# Changing a nanobody against a CheY-like receiver protein

The target is a putative response regulator receiver (CheY-like protein) from *Rhizobium radiobacter*.

Target sequence: MRNERHLPKKILIVEDEWLLASELARHVKGAGYEVVGPVPTTADAAERIDDDPPDAAILDVQLDGETTFSLAADLSVLGIPFFFLTGHTEKDYPQLEGRVILSKPAEVSQVLQTLANLVGDH

Starting nanobody sequence: EVQLVESGGGVVQPGGSLRLSCVASRIISRLLVVAWYRQTPGNQRDWLATIYLNGTPLYADSVKGRFTVSRDNAKNTVYLQMNSLRPEDTALYYCRDAVIDYWGQGTLVTVSS

Nothing here was tested at the bench: the structures, and every statement about how well a design binds, are computed predictions.

## 1. V33S

Binder residues are numbered sequentially along the chain, not by an antibody scheme. V33 lies in CDR1, the first of the three binding loops, where it makes apolar contact with the target's V100. The substitution replaces it with serine, which is smaller and polar.

Should V33S be adopted, the target is predicted to be held much more weakly. The parent stays as it was. The model does not settle on a placement for this variant, so there are no new contacts to read. A likely reason is that serine's small polar side chain replaces valine's apolar contact poorly in this parent.

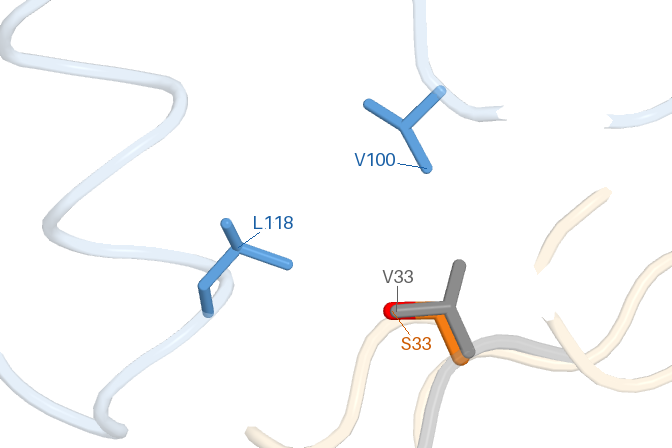
Close-up of V33S laid onto the earlier design's pose, with the old side chain gray, the new one orange, and target residues V100 and L118 blue. The close-ups each come from a single predicted structure, whose polar contacts are dashed; the discussion ignores those that don't recur across predictions.

## 2. L32Q + V33S

The parent is still the starting design. This variant repeats V33S and adds L32Q next to it in CDR1. L32 rests against the target's G79 and P81, and V33 against V100. Both substitutions exchange an apolar side chain for a polar one.

Predicted binding verdict for L32Q + V33S in the binder: much worsened. The parent is kept. Again the modelled position is too uncertain to yield contacts. Two apolar contacts are put at risk at once, which may explain the drop, but the pair does not show how much L32Q contributes.

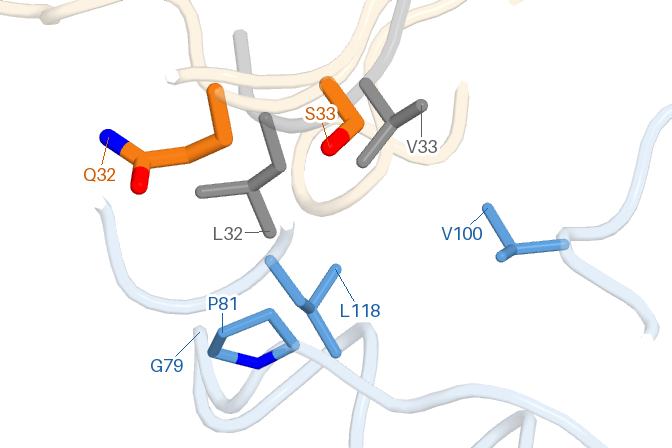
Close-up of V33S and L32Q, with target residues G79, P81, V100 and L118.

## 3. I100L

I100 sits in CDR3, the third binding loop, and only grazes the target's S76. Leucine has the same number of carbons and is equally apolar, but branches at a different point.

Given I100L, the model expects improved binding, and this variant becomes the parent. L100 now makes firm contact with S76. Elsewhere, the side chain of binder residue R96 gains a hydrogen bond to the backbone of the target's G98. The inference is that leucine's shape lets an apolar side chain meet the target more fully here.

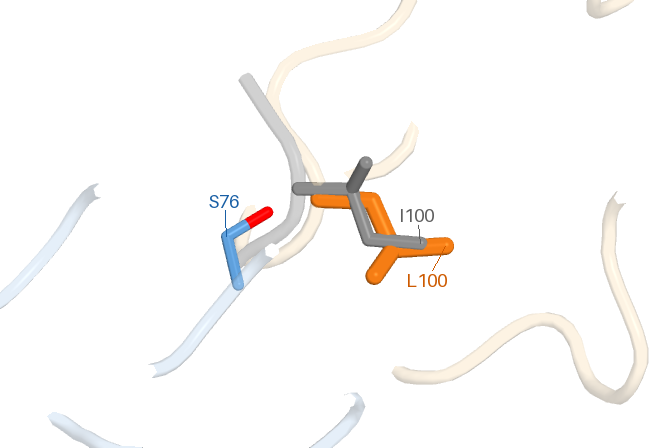
Close-up of I100L, with target residue S76.

## 4. L53Y

L53 is in CDR2, the second binding loop, and in the current parent, which carries L100, it packs against the target's G120. Tyrosine is larger and aromatic, and brings a hydroxyl group.

The L53Y variant looks like a much worse binder than the running best, according to the prediction. The parent does not change. No reliable placement emerges for Y53. The bulkier side chain may not fit beside G120 in this parent, though without a dependable pose that remains a guess.

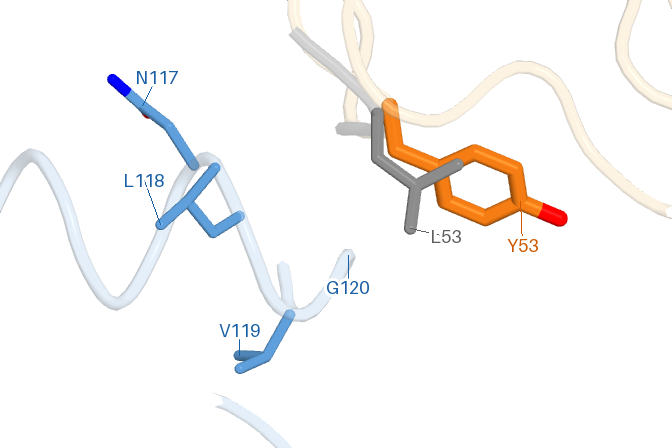
Close-up of L53Y laid onto the earlier design's pose, with target residues N117, L118, V119 and G120.

## 5. L32Q

Here L32Q is tried without a change at position 33. In the present parent, L32 packs against the target's P81. Glutamine is of similar length but ends in a polar amide.

When introduced into this binder, L32Q is predicted to impair binding severely, so L32 stays in the parent. The model gives no trustworthy position for Q32. A reasonable inference is that, in this setting, the polar amide does not make up for leucine's apolar contact with P81.

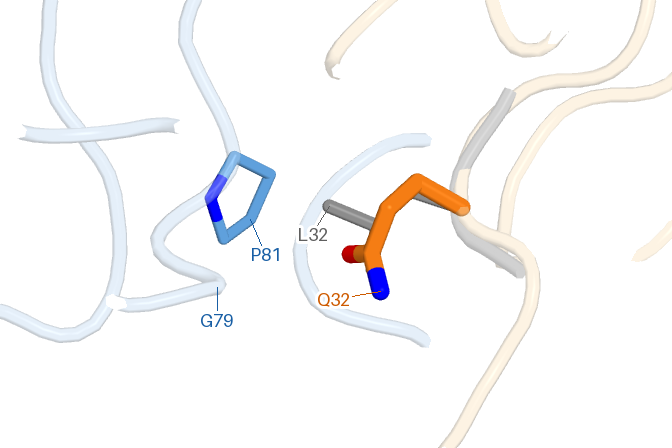
Close-up of L32Q laid onto the earlier design's pose, with target residues G79 and P81.

## 6. A98S

A98 is in CDR3. Its backbone hydrogen-bonds to the target's R99, while its methyl side chain has little to offer a polar partner. Serine is nearly as small but adds a hydroxyl.

Should A98S be adopted, the target is predicted to be held more tightly. The variant becomes the parent. The backbone bond to R99 survives, and the S98 side chain adds a hydrogen bond to the backbone of G98. There are costs: T56 loses its packing on N117, and R96 loses its bond to the G98 backbone. The added hydroxyl probably helps by offering a polar contact at little cost in size.

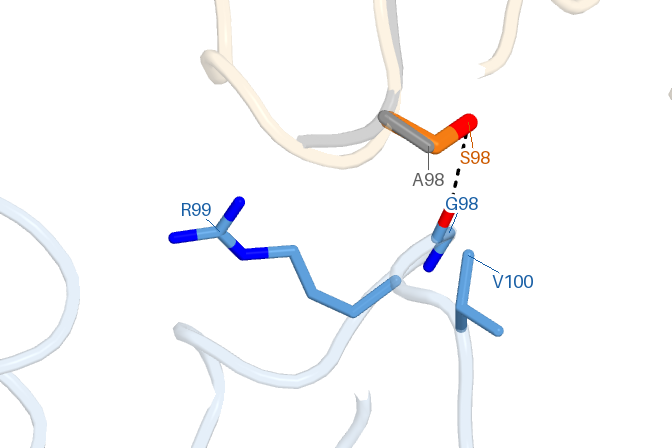
Close-up of A98S, with target residues G98, R99 and V100.

## 7. T56P

T56, in CDR2, hydrogen-bonds to the target's N117 in the current parent. Proline is apolar and has a rigid ring.

Predicted binding verdict for T56P in the binder: much worsened. The parent keeps T56. The variant's pose is too unsure to show what P56 would touch. One likely factor is that proline's side chain cannot form hydrogen bonds, so it cannot replace threonine's hydroxyl near N117.

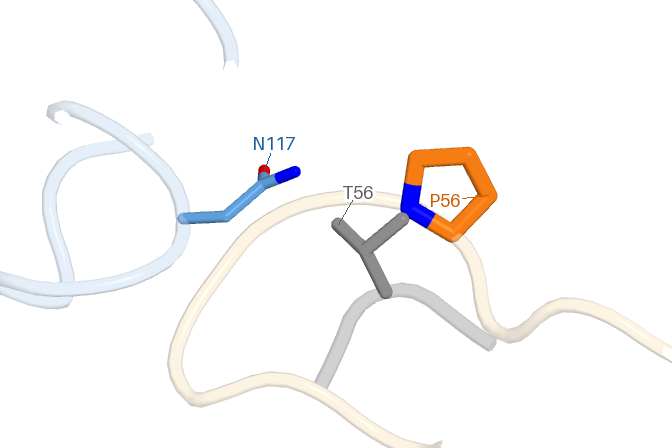
Close-up of T56P laid onto the earlier design's pose, with target residue N117.

## 8. L32Q + L53Y

This variant joins two substitutions already met singly, now in a parent that also carries S98. L32 packs against the target's P81. L53 shares a backbone-to-backbone hydrogen bond with N117 and packs on L118 and G120.

Given L32Q + L53Y, the model would expect greatly diminished binding. The parent is unchanged, and neither new side chain receives a dependable position. Both substitutions put polar groups where leucine makes apolar contacts, which may be the trouble, but their separate shares cannot be read from this pair.

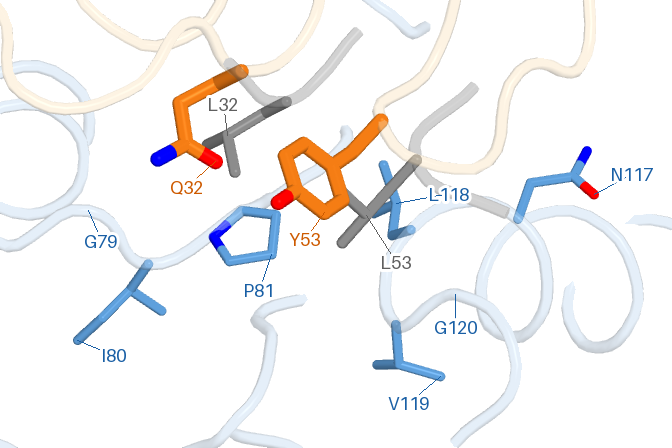
Close-up of L53Y and L32Q, with target residues G79, I80, P81, N117, L118, V119 and G120.

## 9. V33Y + Y52S + L53V

Three substitutions arrive together. V33 packs on the target's V100. Y52 packs on N117 and L118. L53 has its backbone bond with N117 and packs on L118 and G120. The variant makes position 33 large and aromatic, position 52 small and polar, and position 53 a shorter apolar residue.

The V33Y + Y52S + L53V variant looks like a much worse binder than the running best in the model's estimate. The parent stays. No contacts can be assigned with confidence. Losing the broad aromatic face of Y52 could matter, but with three changes at once none can be singled out.

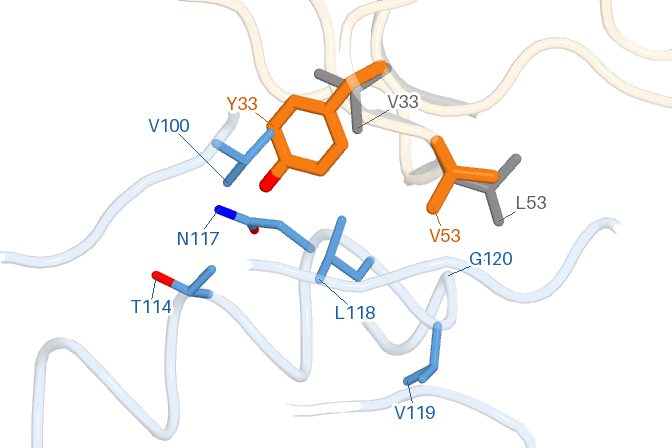
Close-up of V33Y and L53V laid onto the earlier design's pose, with target residues V100, T114, N117, L118, V119 and G120.

## 10. L100F

L100, in CDR3, packs on the target's S76. Phenylalanine is also apolar but larger, with a flat aromatic ring.

When introduced into this binder, L100F is predicted to impair binding, and the parent retains L100. Yet F100 itself touches far more than leucine did: S76, G79, I80, P81 and F82. The losses lie in CDR2, where Y52 and L53 no longer pack on L118, and N54 loses a backbone-to-backbone bond with N117. The larger ring may therefore gain local contact at the expense of the rest of the interface.

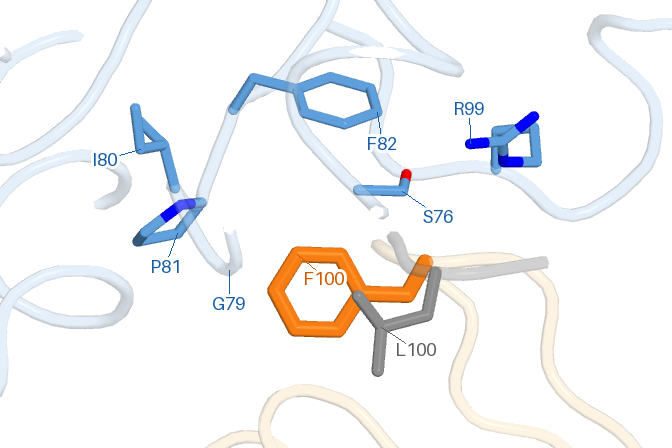
Close-up of L100F, with target residues S76, G79, I80, P81, F82 and R99.

## 11. L53Y, in the parent with S98

L53Y returns as a single substitution, this time with S98 present. L53 shares its backbone bond with the target's N117 and packs on L118 and G120.

Should L53Y be adopted here, the target is predicted to be held much more weakly. L53 remains in the parent. As before, Y53 has no settled placement. Tyrosine's extra bulk and polarity again seem poorly accommodated in this context.

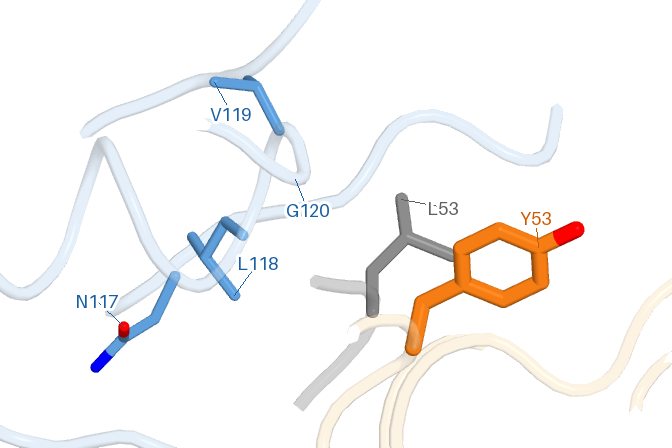
Close-up of L53Y in the parent with S98, with target residues N117, L118, V119 and G120.

## 12. L32Q + V33S + L100F

Three substitutions seen before are now combined. L32 packs on the target's P81, V33 on V100, and L100 on S76.

Predicted binding verdict for L32Q + V33S + L100F in the binder: improved. All three enter the parent. Q32 keeps its contact with P81, and its side chain hydrogen-bonds to the backbone of L118. S33 only skims V100 and L118. F100 spreads over S76, G79, I80, P81 and F82. Y52's packing on L118, T56's bond to N117 and V99's backbone bond to S76 are lost. The new polar bond and broad aromatic contact may together outweigh those losses. The gain belongs to the combination, since no variant isolates its parts in this parent.

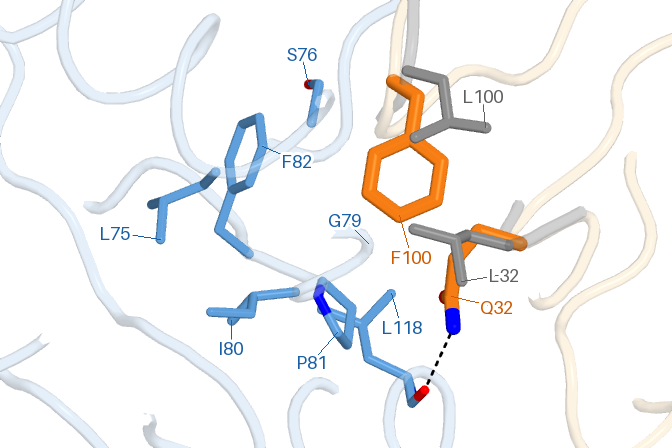
Close-up of L100F and L32Q, with target residues L75, S76, G79, I80, P81, F82 and L118.

## 13. L53Y + L58Q

Both positions are in CDR2. L53 has its backbone bond with the target's N117 and packs on L118, V119 and G120. L58 has no steady contact with the target. The variant places tyrosine at 53 and polar glutamine at 58.

Given L53Y + L58Q, the model would expect improved binding, and both substitutions join the parent. Y53 keeps the backbone bond and the packing on L118, but gives up V119 and G120. Q58 still has no steady contact. Binder residue N54 changes partners: its side chain now bonds to the backbone of A116 instead of D121. These contacts do not clearly explain the gain, and the two substitutions cannot be separated.

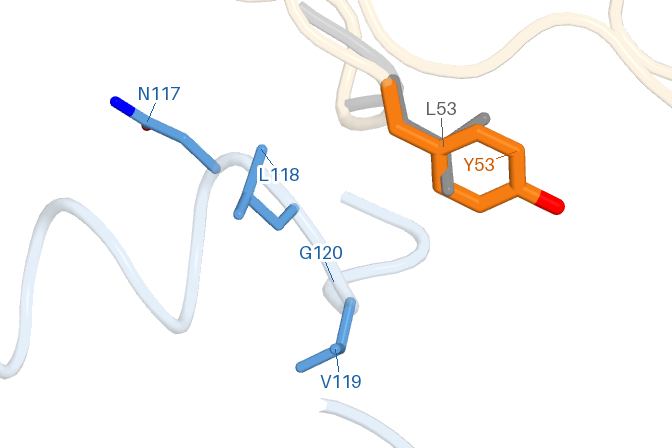
Close-up of L53Y in the parent with Q32, S33 and F100, with target residues N117, L118, V119 and G120.

## 14. F100M

F100 covers the target's S76, G79, I80, P81 and F82. Methionine is apolar too, but flexible and without a ring.

The F100M variant looks like a much worse binder than the running best, as predicted. F100 stays in the parent. M100's position cannot be pinned down. The likeliest inference is that a narrow, flexible chain does not replace the broad contact made by the aromatic ring.

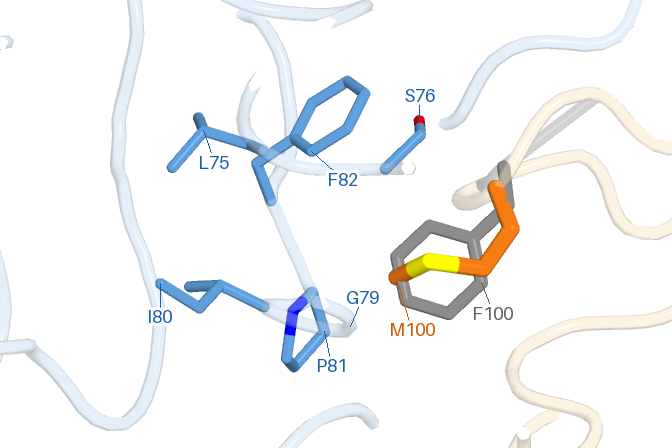
Close-up of F100M, with target residues L75, S76, G79, I80, P81 and F82.

## 15. F100Y

The same CDR3 position now receives tyrosine, which keeps the aromatic ring and adds a hydroxyl. The old side chain's contacts are again S76, G79, I80, P81 and F82.

When introduced into this binder, F100Y is predicted to impair binding severely, and the parent is kept. Y100 makes only slight contact with S76, G79 and R99, and the contacts with I80, P81 and F82 disappear. The added polar group probably sits poorly against this largely apolar patch.

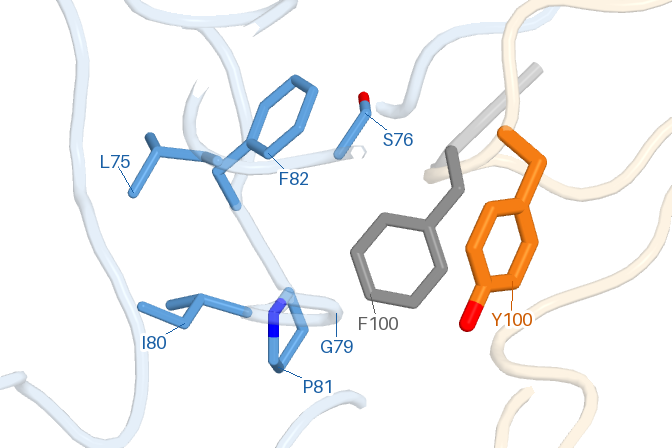
Close-up of F100Y, with target residues L75, S76, G79, I80, P81 and F82.

## 16. Y53F + F100L

Y53 has its backbone bond with the target's N117 and packs on L118, while F100 covers the patch from S76 to F82. Y53F removes a hydroxyl but keeps the ring. F100L exchanges a ring for a smaller apolar side chain.

Should Y53F + F100L be adopted, the target is predicted to be held much more weakly. The parent does not move. Neither new residue has a clear modelled position. Loss of the aromatic contact at 100 is a plausible contributor, but the effect of Y53F cannot be separated from it.

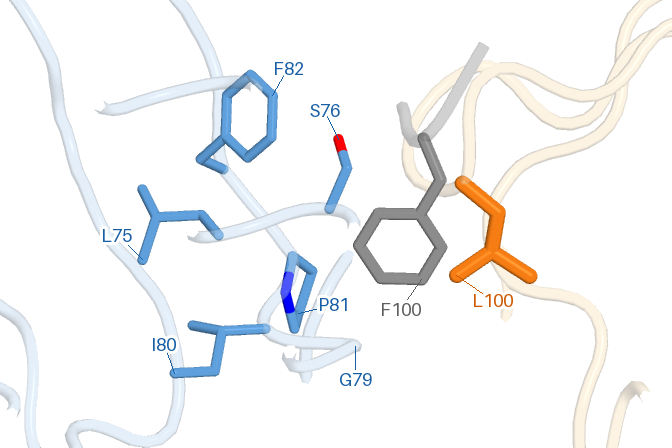
Close-up of F100L, with target residues L75, S76, G79, I80, P81 and F82.

## 17. S33A

S33, in CDR1, only brushes the target's L118. Alanine is similar in size but lacks the hydroxyl.

Predicted binding verdict for S33A in the binder: much worsened. The parent keeps S33. A33 lightly touches V100. R30's side chain gains a bond to the L118 backbone, and Y52 packs on L118, but Y53 loses both its backbone bond with N117 and its packing on L118. That loss in CDR2 may account for part of the drop, although the direct contacts at position 33 are too slight to explain its size.

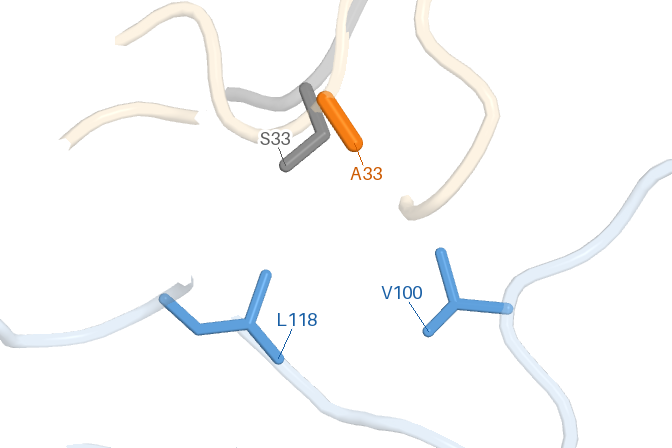
Close-up of S33A, with target residues V100 and L118.

## 18. S33D

The same serine, with its faint contact to the target's L118, is replaced by aspartate, which is negatively charged.

Given S33D, the model would expect greatly diminished binding, and S33 remains. D33 has no dependable placement. A probable reason is the cost of bringing a charge close to the apolar side chains of V100 and L118.

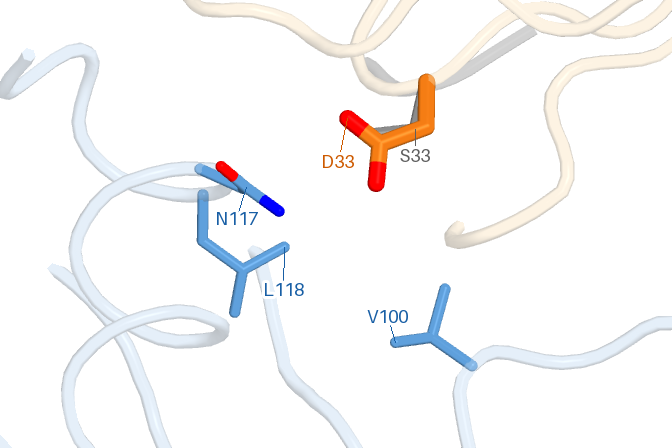
Close-up of S33D, with target residues V100, N117 and L118.

## 19. R96V

R96, in CDR3, hydrogen-bonds through its side chain to the backbone of the target's E97 and packs on G98. It also lies near R99, which has the same positive charge. Valine removes that like-charge pairing, along with the arginine's ability to form hydrogen bonds.

The R96V variant looks like a worse binder than the running best, by prediction, and R96 is retained. V96 has only a faint contact with G98. Y37, S98 and W103 pick up packing on G98, R99 and E97 respectively. Against this, Q32 loses packing on L118, N54 its bond to the A116 backbone, and F100 its contact with F82. Arginine's polar contact seems to be worth more than relief from the nearby like charge.

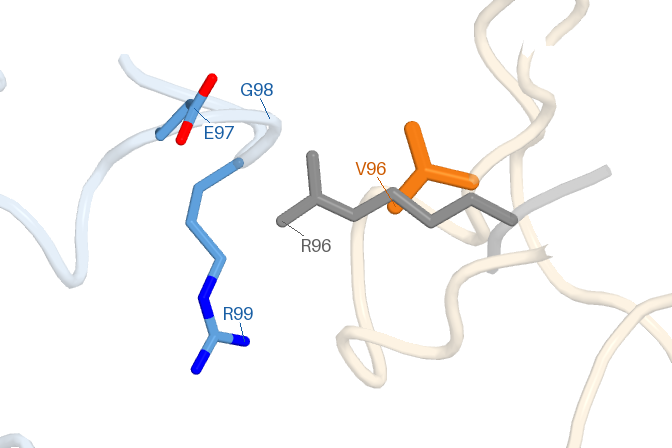
Close-up of R96V, with target residues E97, G98 and R99.

## The overall best design

The best predicted design is the parent established by L53Y + L58Q. Relative to the start it carries L32Q + V33S + L53Y + L58Q + A98S + I100F, and its predicted binding is far better.

Final nanobody sequence: EVQLVESGGGVVQPGGSLRLSCVASRIISRLQSVAWYRQTPGNQRDWLATIYYNGTPQYADSVKGRFTVSRDNAKNTVYLQMNSLRPEDTALYYCRDSVFDYWGQGTLVTVSS

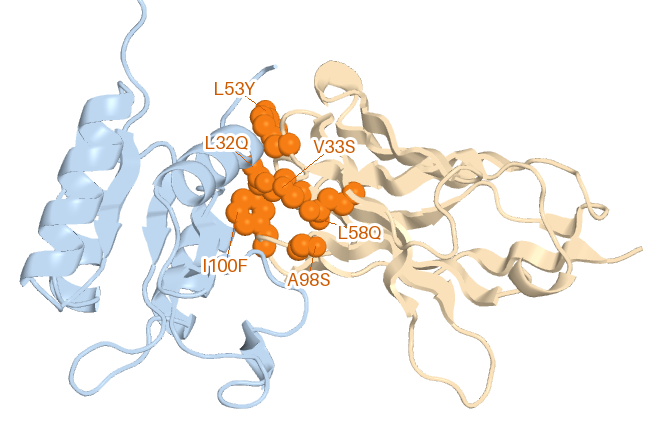
The whole final complex, with the target pale blue, the binder pale orange, and the side chains that differ from the start shown as orange spheres.

## What this target wants from a binder

The predictions favor a broad apolar aromatic side chain at position 100, set against the target's S76 to F82. In the final context, phenylalanine is preferred to methionine and tyrosine. It is not a universal improvement, however: L100F alone was predicted to weaken an earlier parent.

Near the target's E97 to R99, the predictions favor side chains that can hydrogen-bond to the backbone. R96 fills this role despite its like-charged neighbor R99, and a small serine at 98 is preferred to alanine. Avoid trading R96 for a purely apolar residue such as valine.

CDR1 depends on its surroundings. Q32 and S33 are favored together with F100, but in earlier parents L32Q did badly alone and the pair did badly without F100. Once S33 is in place, neither alanine nor aspartate is a good substitute.

In CDR2, Y52, Y53 and N54 meet the target around A116 to G120, through packing and hydrogen bonds. Tyrosine at 53 is favored only in the later parent and alongside L58Q, so its own share is unknown. Proline at 56 is best avoided, though T56's direct contact was itself lost in a later improvement.

The general lesson is to judge a side chain in its context. The predictions favor matching apolar surface with apolar bulk and exposed backbone with polar groups, then retesting a substitution when its neighbors change.